Q: What surface of the target does this binder cover?

A: The target is a Trypanosoma peptidyl-prolyl cis-trans isomerase, and the 68-residue minibinder lies across two helical stretches and nearby loops. All structures and outcomes here are computed predictions, not assay measurements.

Q: The target sequence is: MSVVISTSLGSLLINLRFVDCPKASFNFLALCASSYYDGCRFHRLVPETFVLTGDPTGTGKGGESVFVHHQDIKQRYFEDEGMGNALHDRRGVVSMAHKGNKPDTNASQFFILFKPCPSLDSKHTAFGVVDFGWNDGESERTLKRVEELEADGSYNVLDVEARILSTTVLYNPFAEGHIKLNV

The starting binder is: SIPLKIGYKMLKKGYKISESNLKAIIQFVEEAKKNGKISPETVKMFEEFAKVFAALYILQLFEEEAKQ

A model of the two together, with the target as the first chain:
Amino acid sequence: MSVVISTSLGSLLINLRFVDCPKASFNFLALCASSYYDGCRFHRLVPETFVLTGDPTGTGKGGESVFVHHQDIKQRYFEDEGMGNALHDRRGVVSMAHKGNKPDTNASQFFILFKPCPSLDSKHTAFGVVDFGWNDGESERTLKRVEELEADGSYNVLDVEARILSTTVLYNPFAEGHIKLNV
Amino acid sequence: SIPLKIGYKMLKKGYKISESNLKAIIQFVEEAKKNGKISPETVKMFEEFAKVFAALYILQLFEEEAKQ
Repeated sequence: MSVVISTSLGSLLINLRFVDCPKASFNFLALCASSYYDGCRFHRLVPETFVLTGDPTGTGKGGESVFVHHQDIKQRYFEDEGMGNALHDRRGVVSMAHKGNKPDTNASQFFILFKPCPSLDSKHTAFGVVDFGWNDGESERTLKRVEELEADGSYNVLDVEARILSTTVLYNPFAEGHIKLNV
Repeated sequence: SIPLKIGYKMLKKGYKISESNLKAIIQFVEEAKKNGKISPETVKMFEEFAKVFAALYILQLFEEEAKQ
């Protein structure tokens, strides 16, 4: 399962780790499928480290998981996943933000790594990875443009037009190993 | 029904879903069921949400027809 995120800076494809991170993957896919992220800013950027997005309010304090709509569970947040298997081991890892740096506080905000950050392993849910080969390298060009966004001394991104424009959910048999291409 | 009530609340909050995105959610749930490594309780939760998104899609169609 994959999602294409179209942004004001280009598009990128994210492959989901749905076996290791089933709830995080479903939440991200469902929020994308329902246009929840449309218009979300890239609101914080730590130079050379990561970009943060996925808050419809743009303040860093907002966002809810899809599970808030569950009648029986009524989860505003959901638990961390993928501990020990889903690592922050490379550029392009996509992981869930926490509220107040507390475990098991996943909602809608996510970050994309510019470099390996193994200190996040077994703390954050690294539910996806950017596919840098997708569409003749478009994901990589997009992430480079995102990385070049300017932030202030508190890491707030200055360009208020740096945004997610739309999201497209894909079933990709090549990404899931159902059909192999010779490369 | 419960899926229709939840779907209507989501519609009022501005959630939208296309037919292709609904099919992708259903496909995710089918892959989660086939995998065998994802707990039955988690798969059941995903199945319940697939019904909610199906309800949301149907309610969107009714609103579009009412505008005709």

Is N21D/K37R/F46D something I'd regret ordering?

A: Probably; predicted binding gets far worse, and no reliable pose emerges. Binder Phe46 originally rests against target Pro22, Lys23 and Phe26, while binder Asn21 hydrogen-bonds to target Ala33's backbone. Burying a charge at either spot could be costly.

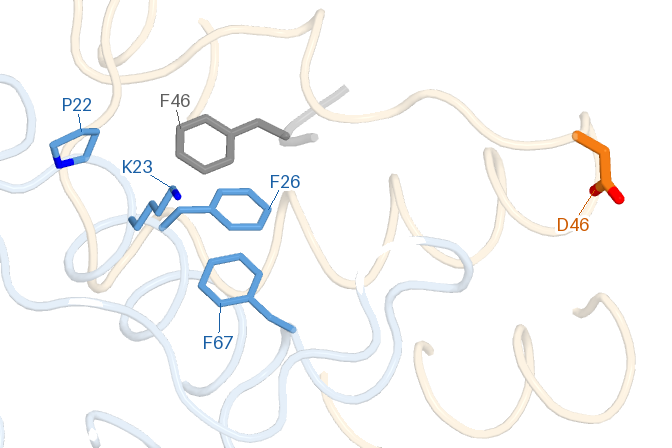
F46D overlaid on the earlier pose near target Pro22, Lys23 and Phe26, with the old side chain gray, the new orange and target residues blue. Throughout, dashed lines are the polar contacts of just the one model drawn; a bond that most other predictions lack is treated as absent in the text.

Q: What consequence does K16Y/M45E have for binding?

A: Predicted binding becomes much weaker. Binder position 16 keeps its backbone hydrogen bond to target Ser34. Binder Glu45 loses methionine's contact with target Lys23 and puts a charge against target Phe67, plausibly a poor match.

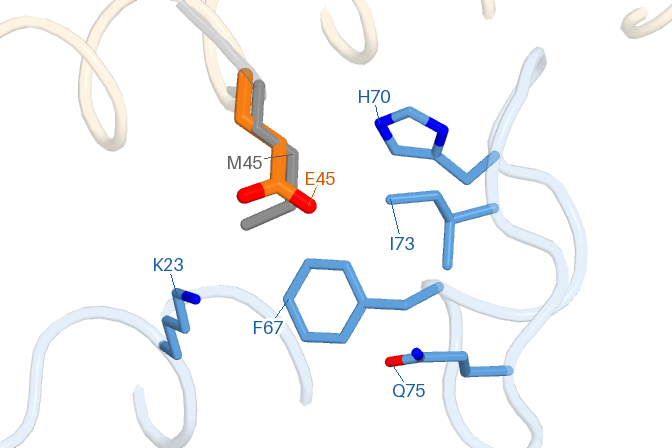
M45E beside target Lys23, Phe67 and His70.

Q: Would I2Y/F53H be a step backward?

A: Yes, modelled binding worsens. Binder position 2 still meets target Gln71, but binder His53 only grazes target Ala30 and Val66, which phenylalanine covered. Lost hydrophobic packing may outweigh the hydrogen bonds gained elsewhere.

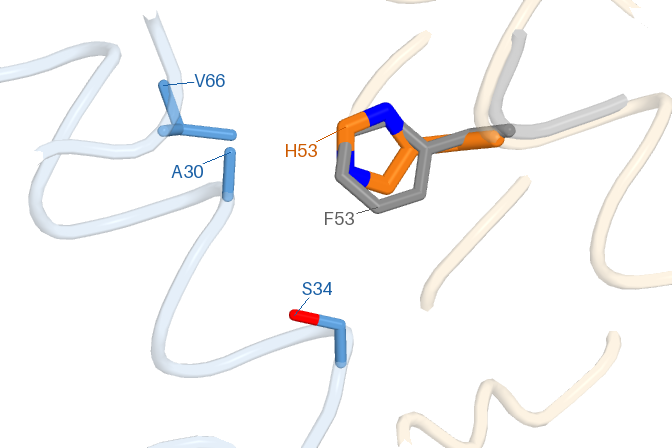
F53H beside target Ala30, Ser34 and Val66.

Q: Does the I25L/F49W variant hold on as well as before?

A: No, it is predicted to hold less well. Binder position 25 trades target Phe26 for Ala30. Binder Trp49 keeps phenylalanine's partners, but neighbouring Glu48 loses its hydrogen bond to target His70, perhaps through crowding.

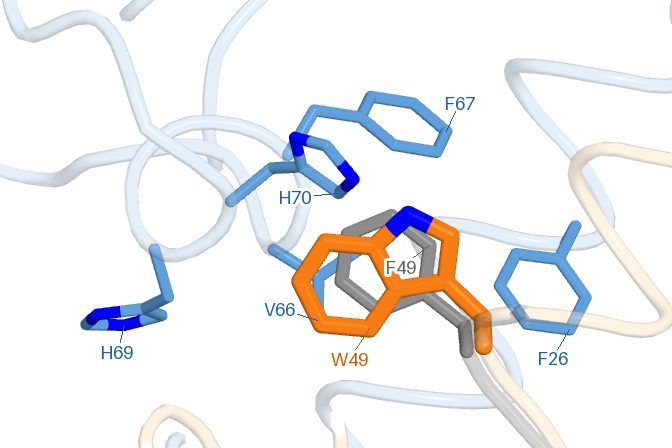
F49W among target Phe26, Phe67, His69 and His70.

Q: Evaluate N21F/F49W/F53W: better, worse or equivalent?

A: A far worse binder, by prediction. With no dependable pose, contacts cannot explain it. All three side chains grow, possibly overfilling the interface, and phenylalanine cannot make binder Asn21's hydrogen bond.

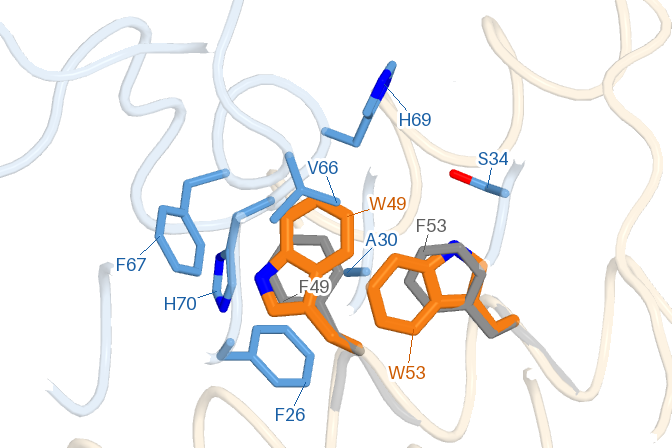
F49W/F53W overlaid on the earlier pose near target Phe26, Ala30 and Val66.

Q: Would I regret ordering Y15F/N35T/M45L?

A: Not really; predicted binding is about unchanged, so the starting design remains the current lead. Binder Phe15 loses the hydrogen bonds to target Glu64 and His69 but still lies against target Tyr36 and His69, suggesting the hydroxyl is dispensable. Binder Thr35 reaches target Phe18, and binder Leu45 leaves target Lys23 while staying against Phe67.

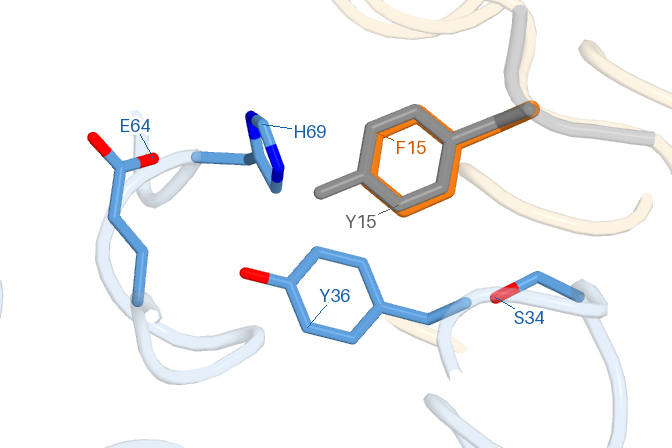
Y15F beside target Tyr36, Glu64 and His69.

Q: What does Y15L/N21M/F53T do to binding?

A: Computed binding becomes much weaker. Binder Leu15 loses target His69 and Glu64, binder Met21 lacks the hydrogen bond to target Ala33, and binder Thr53 makes no lasting contact. Any of these losses could contribute.

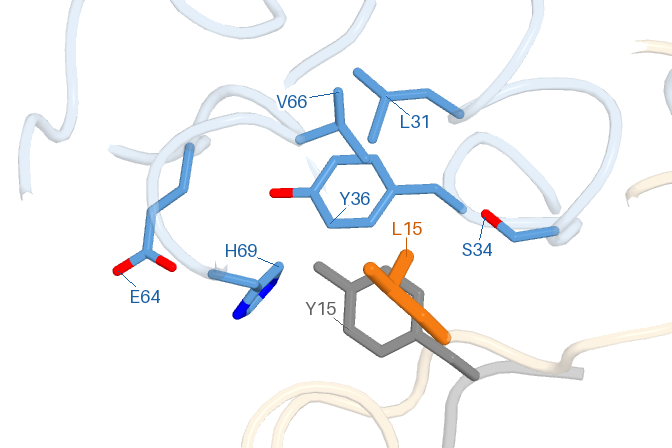
Y15L with target Ser34, Tyr36 and His69.

Q: Is Y15M/K16M a step backward?

A: Yes, predicted binding worsens. Binder Met15 touches only target His69, and binder Met16 loses the backbone bond to target Ser34. A ring at position 15 may help seat this loop.

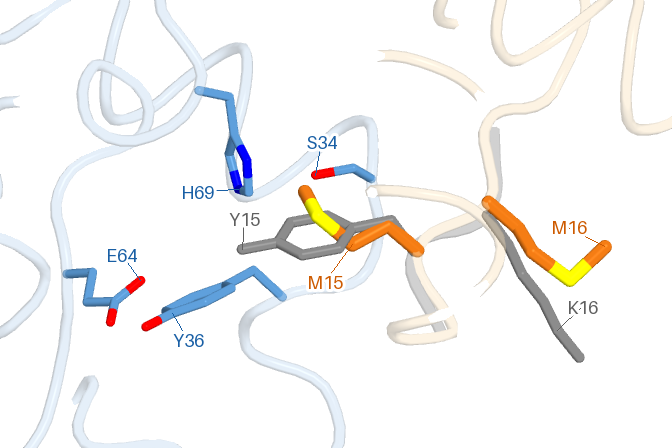
Y15M/K16M near target Ser34, Tyr36 and His69.

Q: Does N21D/F53E still hold the target as well?

A: No, it is expected to hold far less well, with no trustworthy pose. Binder Asp21's side chain cannot donate asparagine's hydrogen bond, and binder Glu53 would bring charge to target Ala30 and Val66. Either might be responsible.

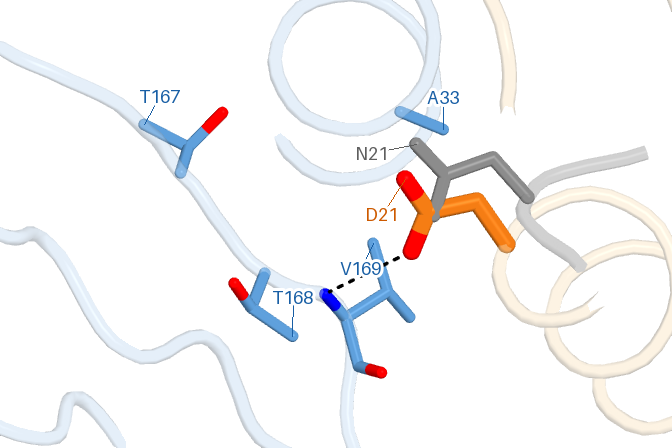
N21D near target Ala33 and Val169.

Q: How does N35E/E48H rate: better, worse or equivalent?

A: Better in the predictions, and it becomes the current lead. Binder Glu35 settles against target Val19, which asparagine only brushed. Binder position 48 exchanges a hydrogen bond to target His70 for contact with Gln71. Binder Asn21 and Glu31 also gain hydrogen bonds to target Val169 and Tyr171, respectively. Neither edit can be credited alone.

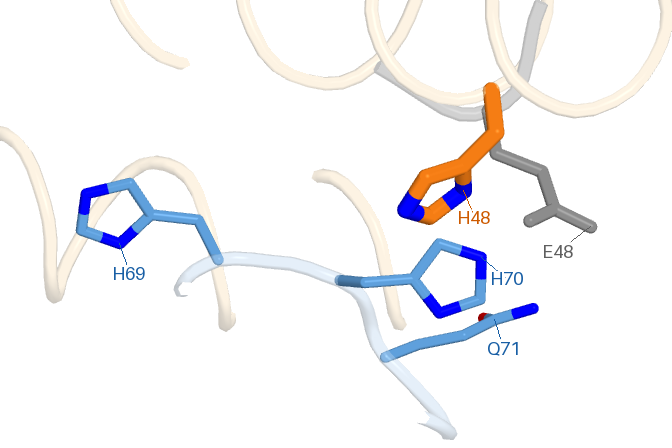
E48H beside target His69, His70 and Gln71.

Q: Is N21E/F28Y an order I'd regret?

A: Probably; modelled binding gets far worse, and the binder shifts. Binder position 28 leaves its hydrophobic seat among target Met1, Phe18, Phe26 and Leu29 for Ala30 and Val66. Binder Glu21 pairs with target Lys23 instead of bonding to the backbone of Ala33 and Val169. The original sites may not accommodate the added hydroxyl or charge.

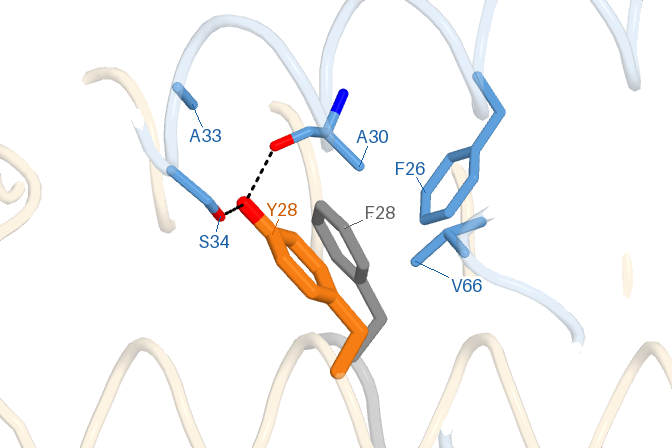
F28Y near target Ala30, Ser34 and Val66, with the old binder overlaid on the new pose.

Q: What consequence does P3E/F49L have?

A: Predicted binding becomes stronger, and both edits join the current lead. Binder Leu49 gives up target Val66 but keeps Phe26, Phe67, His69 and His70, while binder Ile25 and Met45 gain contacts. A smaller hydrophobe may let the helices settle. Binder position 3 has no stable contact before or after, though it could act indirectly.

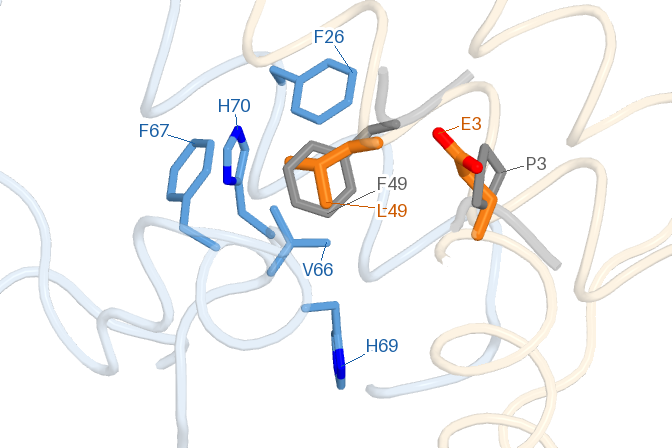
F49L/P3E with target Phe26, Phe67, His69 and His70.

Q: Would K23Q/E31A set the binder back?

A: No, the prediction is more like standing still, and neither edit is kept. Binder position 23 stays off the interface. Binder Ala31 still touches target Phe18 but loses the hydrogen bond to Tyr171, apparently at little cost.

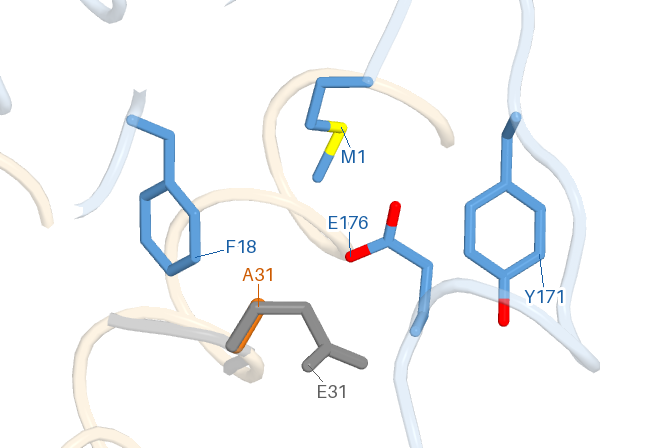
E31A near target Phe18 and Tyr171.

Q: Does I17L/Q27L hold on as well as the current lead?

A: Yes, about as well by prediction, so the lead stands. Binder Leu17 preserves the contact with target Ala33, as a similar hydrophobe might. Binder Leu27 keeps target Tyr171 while losing Met1.

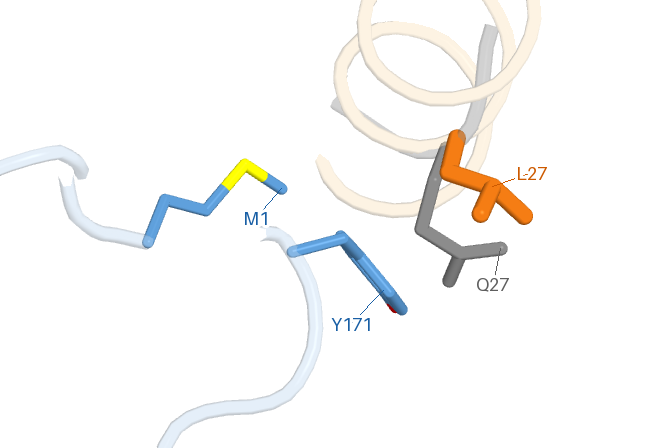
Q27L beside target Met1 and Tyr171.

Q: Evaluate K16H/F53Q: better, worse or equivalent?

A: A worse binder, as modelled. Binder His16 adds hydrogen bonds to target Ser35, but binder Gln53 scarcely reaches target Ala30, Ser34 and Val66. The new polar contacts seem not to repay the loss of phenylalanine's packing.

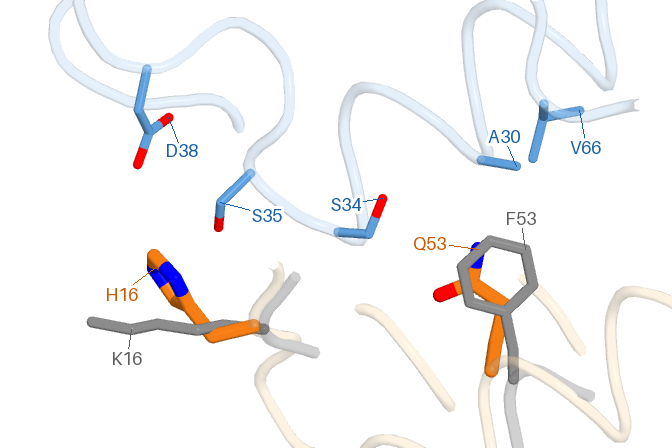
K16H/F53Q near target Ala30, Ser34, Ser35 and Val66.

Q: Would I regret ordering A24G/H48E/E64K?

A: No, it improves predicted binding and becomes the current lead. Binder Gly24 largely lets go of target Val169, and binder Lys64 has no steady partner. The restored binder Glu48 hydrogen-bonds to target His70, though near the like charge of Asp72. Binder Lys16 and Gln27 gain hydrogen bonds to target Ser35 and Asn172, respectively. These mixed changes do not clearly explain the gain.

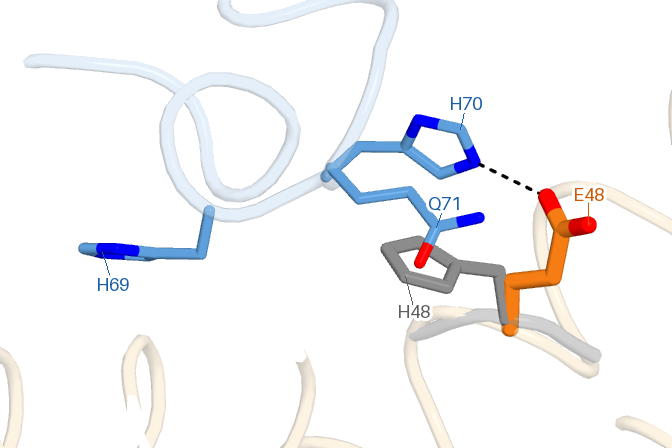
H48E beside target His69, His70 and Gln71.

Q: Which design comes out best overall?

A: That variant, predicted to bind far better than the start. It carries P3E/A24G/N35E/F49L/E64K, with position 48 back at glutamate.

Its sequence is: SIELKIGYKMLKKGYKISESNLKGIIQFVEEAKKEGKISPETVKMFEELAKVFAALYILQLFEKEAKQ

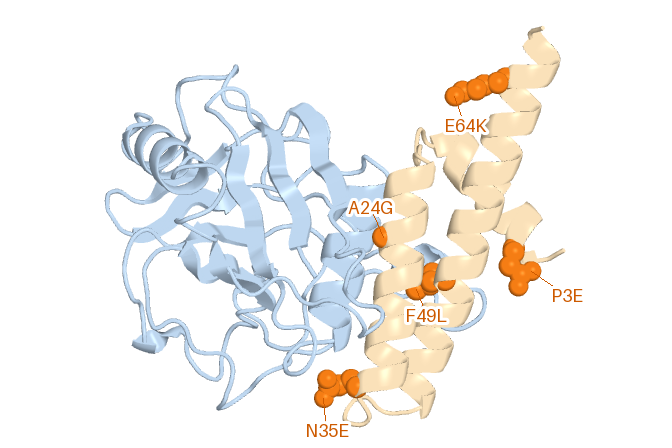
The final complex, with the target pale blue, the binder pale orange and side chains that differ from the start as orange spheres.

Q: What does this target want from a binder?

A: The predictions favor hydrophobic cover of its helices, although every variant combines edits, so single-position preferences are inferences. Binder Ile25, Phe28, Phe46 and Leu49 surround target Phe26, with leucine at 49 faring better than tryptophan. Binder Phe53 covers target Ala30 and Val66, and every variant replacing it fares worse. Binder position 45 suits methionine or leucine against target Phe67.

Around that core, they favor an aromatic ring at binder position 15, against target Tyr36 and His69, and asparagine at 21 to hydrogen-bond with the target backbone. Binder positions 17, 23, 27 and 31 appear more tolerant. The changes to avoid in the binder are acidic side chains at 21, 45, 46 or 53, polar replacements at 28 or 53, and extra bulk at 21, 49 or 53.